Nanobody design against ribosomal RNA small subunit methyltransferase J

The target is ribosomal RNA small subunit methyltransferase J from Succinivibrionaceae.

Target sequence: MNSEDVYKLEVIVEDEVLASFCQRELDACRKILCSSPLFIKLSEGMVGLGNLNEPKQGLVFVDFVGGTMAHRRQFGGGKKSEAVARACFGNMNSPVIFDATAGLGRDAYVNAYLGARVHLFERNPVVRLLLKNGLDRAMSSDNSDFFRERMILEDVSTISEYSGDVVPDTVYLDPMYPERQKSALVKKEMRTFHELIGCDEDRLELLDDARKIAGKRVVMKNPKWAPILNEKVRTAEVVTKNHRFDIYSPLLRR

Starting nanobody, numbered sequentially along the chain: EVQLVESGGGVVQPGGSLRLSCAASGSIRNFLALAWYRQAPGKQRELVALIYGYDFIYSADSVKGRFTISRVNAKDTVYLQMNSLRPEDTALYYCYMSKYRDRKYEKYWGQGTLVTVSS

A model of the two together, with the target as the first chain:
Amino acid sequence: MNSEDVYKLEVIVEDEVLASFCQRELDACRKILCSSPLFIKLSEGMVGLGNLNEPKQGLVFVDFVGGTMAHRRQFGGGKKSEAVARACFGNMNSPVIFDATAGLGRDAYVNAYLGARVHLFERNPVVRLLLKNGLDRAMSSDNSDFFRERMILEDVSTISEYSGDVVPDTVYLDPMYPERQKSALVKKEMRTFHELIGCDEDRLELLDDARKIAGKRVVMKNPKWAPILNEKVRTAEVVTKNHRFDIYSPLLRR
Amino acid sequence: EVQLVESGGGVVQPGGSLRLSCAASGSIRNFLALAWYRQAPGKQRELVALIYGYDFIYSADSVKGRFTISRVNAKDTVYLQMNSLRPEDTALYYCYMSKYRDRKYEKYWGQGTLVTVSS
Repeated sequence: MNSEDVYKLEVIVEDEVLASFCQRELDACRKILCSSPLFIKLSEGMVGLGNLNEPKQGLVFVDFVGGTMAHRRQFGGGKKSEAVARACFGNMNSPVIFDATAGLGRDAYVNAYLGARVHLFERNPVVRLLLKNGLDRAMSSDNSDFFRERMILEDVSTISEYSGDVVPDTVYLDPMYPERQKSALVKKEMRTFHELIGCDEDRLELLDDARKIAGKRVVMKNPKWAPILNEKVRTAEVVTKNHRFDIYSPLLRR
Repeated sequence: EVQLVESGGGVVQPGGSLRLSCAASGSIRNFLALAWYRQAPGKQRELVALIYGYDFIYSADSVKGRFTISRVNAKDTVYLQMNSLRPEDTALYYCYMSKYRDRKYEKYWGQGTLVTVSS
């Protein structure tokens, strides 16, 4: 039996309140999900993403309040031990960061709890709905002021569409890169994302757009083996075991 | 535990107005959903109006433009302003609130307040 079974639903509703809240977003999600084995489940205030072809896989969802993310906040290292923060902060204490490819918000959360005010942008409507739900649940928790102040999901999908008064110090880019490794340790979120969005083939355009907007730096996360884009304007790097953060100067002011 | 107490129900003629109140025994500031449901005799309970998060507002099509949900956090109270009432609005109206606390999804219901719209 394949993912095109007669009874496939793009959205499984077990939470009518959540469904009423998400109705506009769910229409956009259905258009994407109708051609894939992926589905959204609404249950107990949570938006989850499942895969009919992976019945043993649990749902993918965003959780800033508990689990691995809460543990990382409570017991993780400081700014120097978090490579994304070293790259995005530089010498700044409390930068404003535009996370232009926010995804499930993992890197945005790291930057936020280390002192940044992060504006999140996400163009995939399914990913965006997961992220928004995670933030809404976090904003109903005991730590709601932190999320309200430091993790702002923007209404527009891209940094180019941003029309507010905020000028970011840093624009952060972590676009999906083609997965070439056959690793048994690939997390379920990464596999589900790969099936949902594929890879971003417009990396140079993203970099160019970011350099027009950033006040102090642009940071792009890459696999270590990836070529350096626009090397002439790269000013620094931060290297970890598996990744390289390339740091670029912004464009000159006109 | 948060307890919810509705008030403001009563008998009103078609075209009239009522304002329902739902007083919570604790802070409503961090609730994920604040809502009014209604249940007419012989029918299933239905969502009437919703505040989700802080400022998203939804109303069912059957009451859109006539009913307005609002909240006053300082009073820990949610309201339903009902205008241009019709006989089909006759129902038991329930206050509903939900939140996360320590990874538990907690749902709270009031006992209901009766609204009767009749000539």

Every structure here is computed, and every verdict on binding comes from a predicted score for the interface rather than a measurement.

We begin with Y100L, which trades an aromatic ring in the nanobody's CDR3 for an aliphatic side chain. The starting design, our current lead, has no reliable pose, so we cannot say what its residues touch. The mutant is inferior by the score. It has no reliable pose either, leaving no contacts to explain the result.

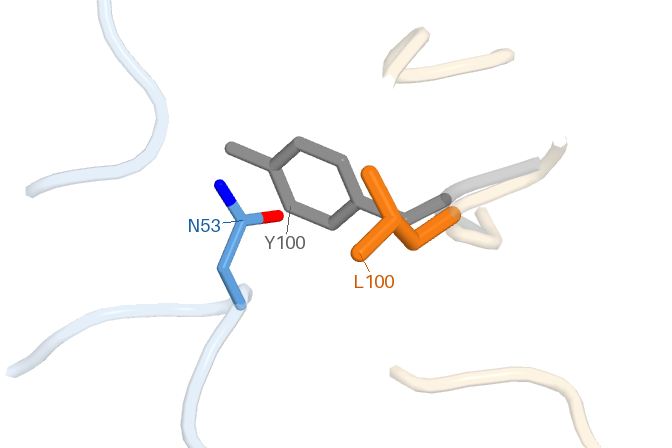
Y100L near target N53, with the old binder laid onto the new pose, the old side chain in gray, the new one in orange and the target in blue. Throughout, dashed lines are the polar contacts of just the one model drawn; only those that persist from model to model count as bonds in the text.

Y100V/Y105I replaces two CDR3 tyrosines, neither with a known partner, with beta-branched hydrophobic residues. By the score, this is inferior to the current lead. Its placement remains uncertain, and we cannot separate the two replacements.

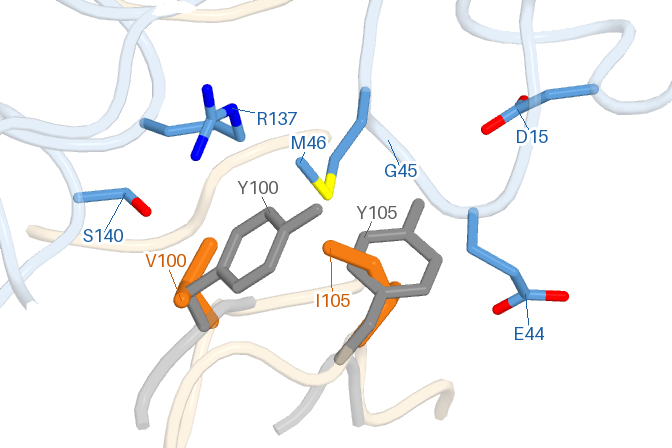
Y100V/Y105I with target D15, E44, G45, M46, R137 and S140.

Y100N/Y105H puts polar side chains at the same two positions. The result is inferior by the score, again without a dependable pose. Neither the greasy pair nor the polar pair settles the nanobody on the target.

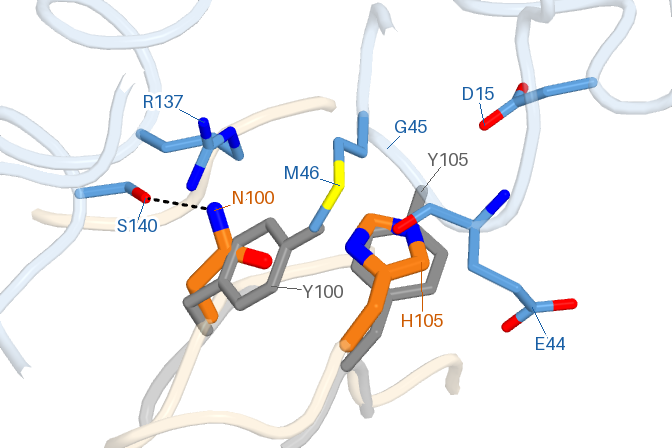
Y100N/Y105H with target D15, E44, G45, M46, R137 and S140.

In CDR1, N30H/L32N exchanges an amide for an imidazole and a leucine for an amide, at positions whose contacts are likewise unknown. The score marks this mutant inferior. No trustworthy interface emerges to tell us why.

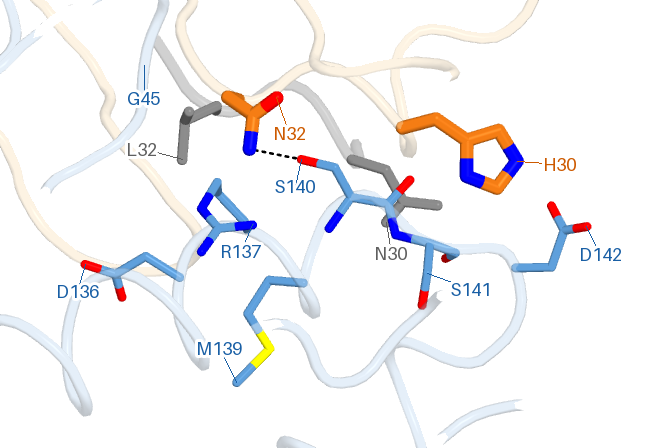
N30H/L32N near target G45, D136, R137 and M139 through D142.

L32A/F56W shortens that leucine and enlarges a CDR2 ring that also has no assigned partner. It is inferior by the score, and its pose is too uncertain to interpret. The starting design remains the current lead.

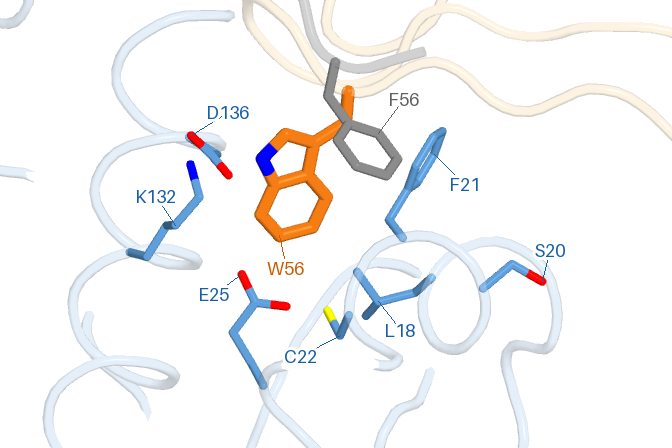
F56W with target residues including L18, S20, F21 and D136.

Y54Q/Y58W changes two CDR2 tyrosines, whose contacts we cannot assign, to glutamine and tryptophan. This mutant is far superior by the score and becomes the current lead. We now have a credible pose: W58 rests against S20 on a target helix, while Q54 only grazes target M139 and R148. The broad indole may help seat the nanobody on that helix, although losing the ring at 54 could also matter.

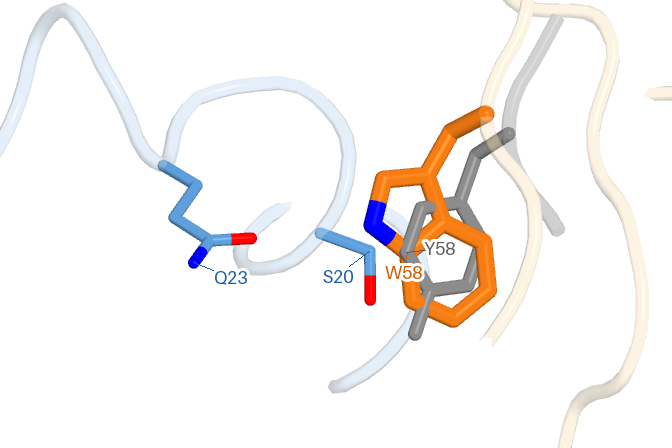
Y58W with target S20 and Q23.

D102R/Y105F reverses one charge in CDR3 and removes one hydroxyl. In the current lead, D102 lies close to target D142, and Y105 lies against target loop residues E44 and G45. The pair is superior by the score, and we carry both forward. R102 finds no lasting partner, while F105 keeps the tyrosine's contacts. Relief of the repulsion between two aspartates is a plausible reason, but neither replacement is tested alone.

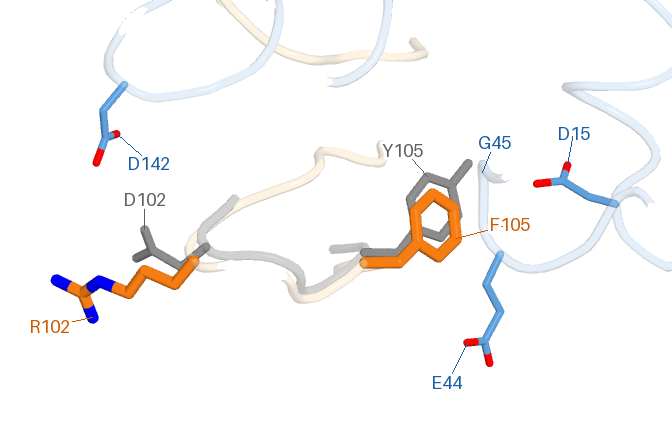
D102R/Y105F with target D15, E44, G45 and D142.

Y100S/F105N turns two CDR3 rings into small polar groups. Y100 leans on target R137 and makes a backbone hydrogen bond to target S140, and F105 covers E44 and G45. By the score, the mutant is far inferior. S100 still meets R137 but loses the hydrogen bond, N105 keeps only E44, and the nanobody's R103 leaves target G66. A new salt bridge from the nanobody's K107 to E44 apparently cannot make up for the reduced packing.

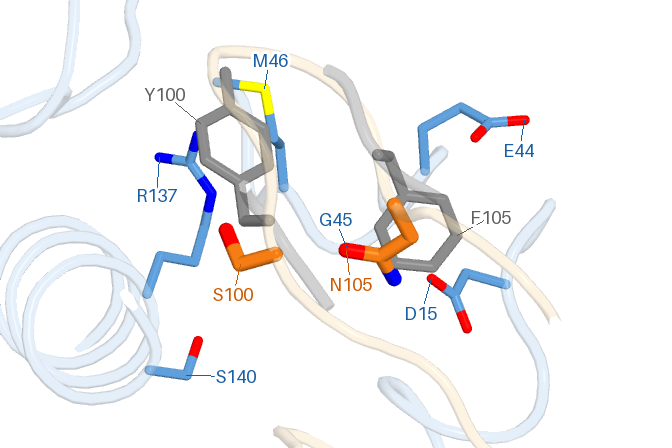
Y100S/F105N with target D15, E44, G45, M46, R137 and S140.

Next comes F56I/F105Y. The nanobody's F56 sits against target F21, and F105 against E44 and G45. The combination proves far inferior by the score, and the model can no longer place it confidently. Since tyrosine at 105 was compatible with this pose earlier, suspicion falls on losing the contact between two rings at 56, though that remains an inference.

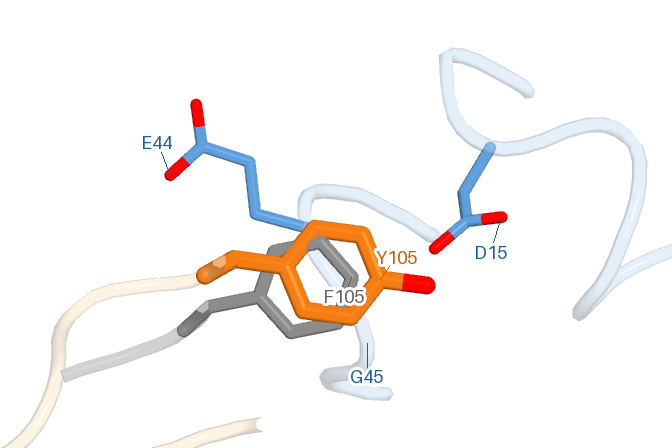
F105Y with target D15, E44 and G45.

A33V/Y96I alters two residues facing target V17: A33 in CDR1 just brushes it, and Y96 at the base of CDR3 presses against it. The score rates this mutant far inferior. V33 now packs against V17, but I96 has no stable contact and the nanobody's Y52 loses V17. Gains elsewhere, a hydrogen bond from Y52 to target D136 and contact between Y100 and target V65, do not compensate. Perhaps valine crowds the site while isoleucine is too short to stand in for the ring.

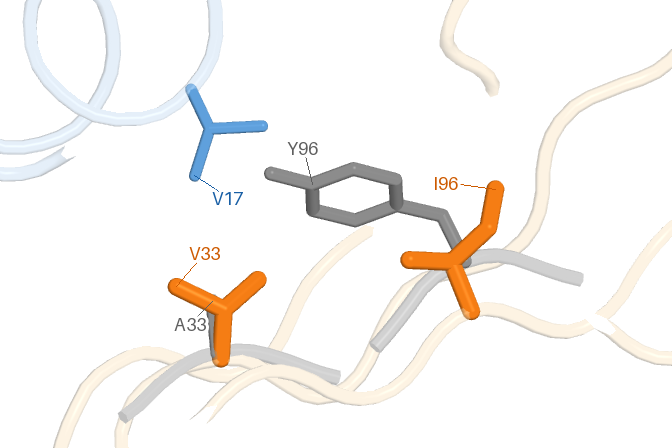
A33V/Y96I around target V17.

Y100I is a single replacement of the tyrosine that contacts target R137 and hydrogen bonds through its backbone to S140. It is superior by the score and takes over as the current lead. I100 keeps the R137 contact, though the hydrogen bond is not seen in this model, so the contacts do not explain the gain. A compact hydrophobic group may suit the aliphatic stretch of the arginine. The similar leucine and valine appeared in inferior mutants, but on a nanobody without a settled pose, so any benefit may depend on context or exact shape.

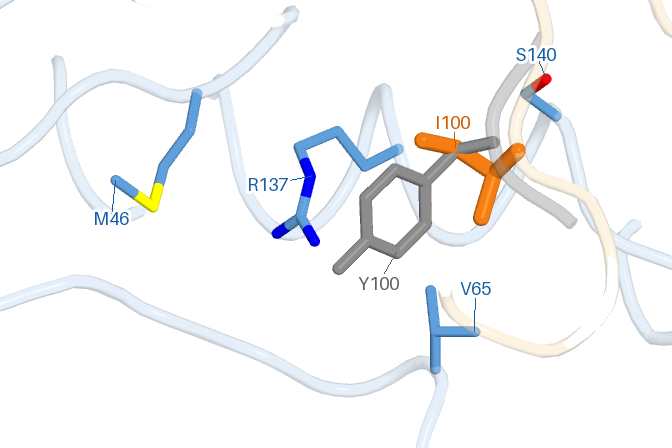
Y100I with target M46, V65, R137 and S140.

L32E/Y52D introduces two acids. L32 in CDR1 touches target D136 and S140, with a backbone hydrogen bond to the latter, while Y52 in CDR2 spans target V17, L18, F21 and D136. This mutant is far inferior by the score. It has no dependable pose, probably because it removes hydrophobic surface and brings two negative charges toward D136.

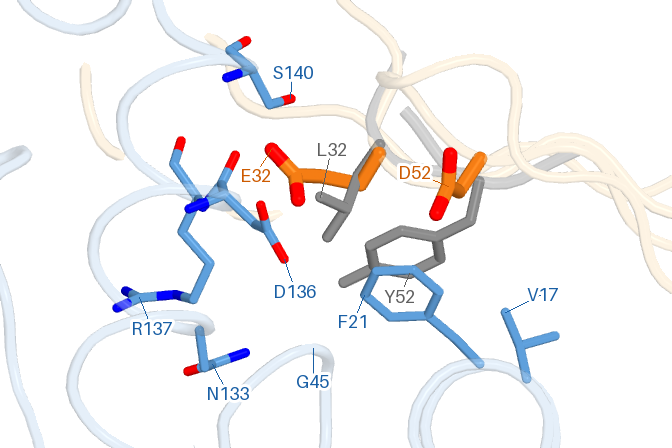
L32E/Y52D laid onto the earlier design's pose, with target residues including V17, F21, D136 and S140.

Back in CDR3, R103G/F105R removes an arginine that lies along target V65 and G66, and places another where phenylalanine meets E44 and G45. By the score it is far inferior, and its placement becomes uncertain. Arginine might seem a natural partner for E44, but a flat ring may fit better over the glycine's exposed backbone. This pair alone cannot tell us which replacement is responsible.

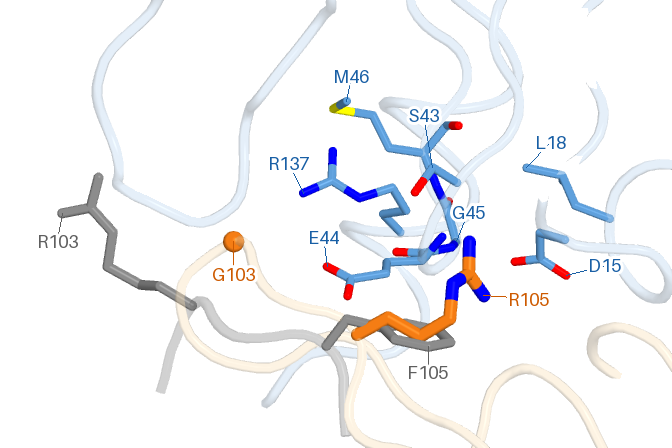
R103G/F105R laid onto the earlier design's pose, with target residues including D15, E44, G45 and R137.

L50M gives a longer, more flexible side chain to a CDR2 position that touches target V17. The mutant is about level with the current lead by the score, so we keep leucine. M50 reaches S20 and F21 as well as V17, but the nanobody's N30 loses its backbone hydrogen bond to target S140. The gain and the loss may simply cancel.

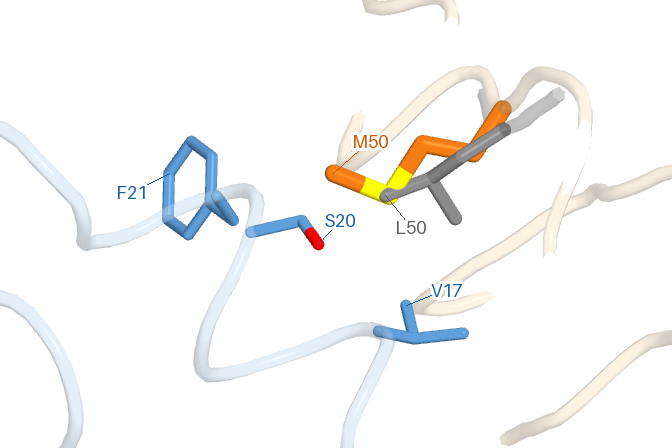
L50M with target V17, S20 and F21.

Y52I replaces the ring that bridges target V17, L18, F21 and D136 with a smaller hydrophobic group. This single replacement is far inferior by the score, and no reliable pose survives. Hydrophobicity alone is apparently not enough. Both isoleucine and the earlier aspartate lack the tyrosine's reach and flat face, which probably let it span two target helices.

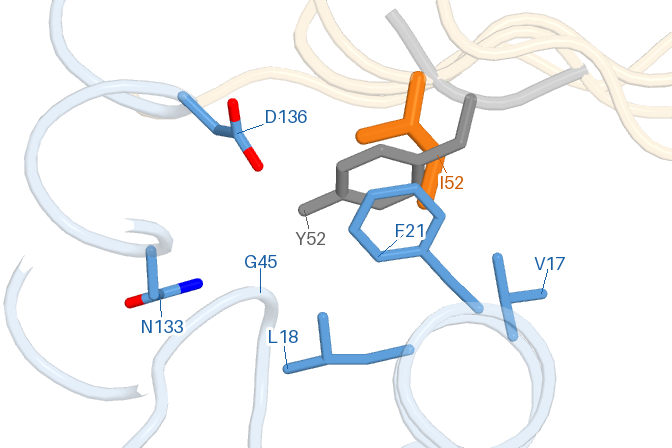
Y52I with target V17, L18, F21, G45, N133 and D136.

F31A/R103G trims two large side chains: F31 in CDR1, which only skims target S140, and R103, which lies against V65 and G66. The mutant is superior by the score and becomes the current lead. A31 still skims S140, G103 makes only faint contact with V65, and Y52 loses V17. These contacts do not explain the improvement, though shedding peripheral bulk may let the loops settle. Because glycine at 103 is tolerated here, F105R looks the likelier cause of the earlier drop with R103G/F105R.

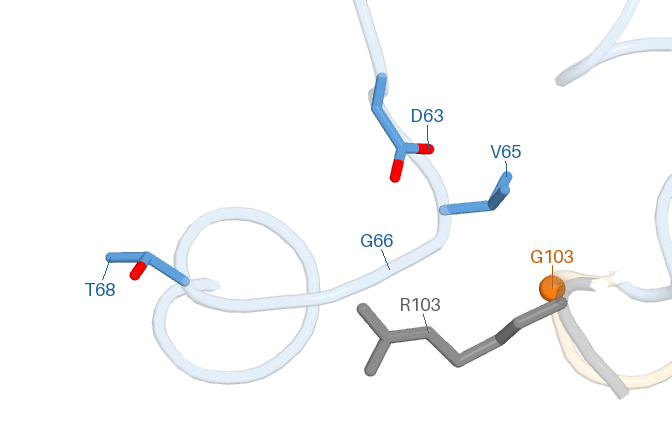
R103G with target D63, V65, G66 and T68.

That mutant is the best design overall. It carries F31A/Y54Q/Y58W/Y100I/D102R/R103G/Y105F, is far superior to the start by the score, and has a confidently predicted interface.

Final nanobody: EVQLVESGGGVVQPGGSLRLSCAASGSIRNALALAWYRQAPGKQRELVALIYGQDFIWSADSVKGRFTISRVNAKDTVYLQMNSLRPEDTALYYCYMSKIRRGKFEKYWGQGTLVTVSS

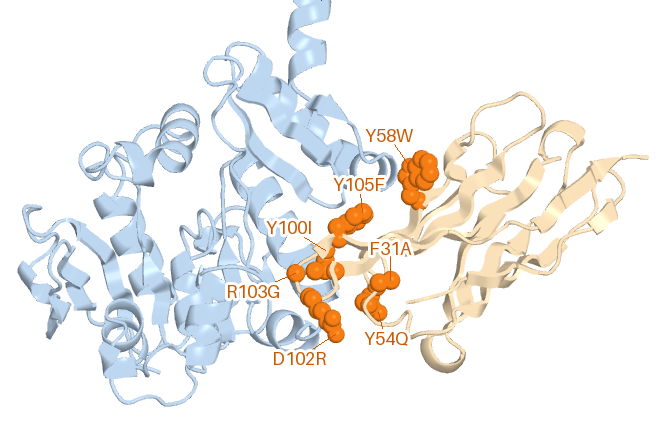
The whole final complex, with the target in pale blue, the nanobody in pale orange and side chains that differ from the start as orange spheres.

So what does this target want from a binder? On the helix running from target E16 to F21, the predictions favor hydrophobic and aromatic cover. The nanobody's L50 and framework residues Y37 and L47 gather around V17, with L47 also touching E16, while F56 meets F21 and W58 meets S20. Y52 has the clearest support: it packs against L18, F21 and D136, and hydrogen bonds to D136.

Around target R137 and S140, the predictions favor aliphatic side chains backed by main-chain hydrogen bonds. In the final model, the nanobody's L32 and I100 contact both residues, and N30, L32 and I100 all make backbone hydrogen bonds to S140, with N30 also bonding to target S144. Over target E44 and G45 they favor a ring, here F105, while nanobody positions 31 and 103 can be small.

The predictions argue against giving up the ring at 52 and, on the weaker evidence of paired replacements, those at 56, 96 and 105. They also suggest keeping acids away from target D136 and D142, and not trading established packing for an extra salt bridge or hydrogen bond.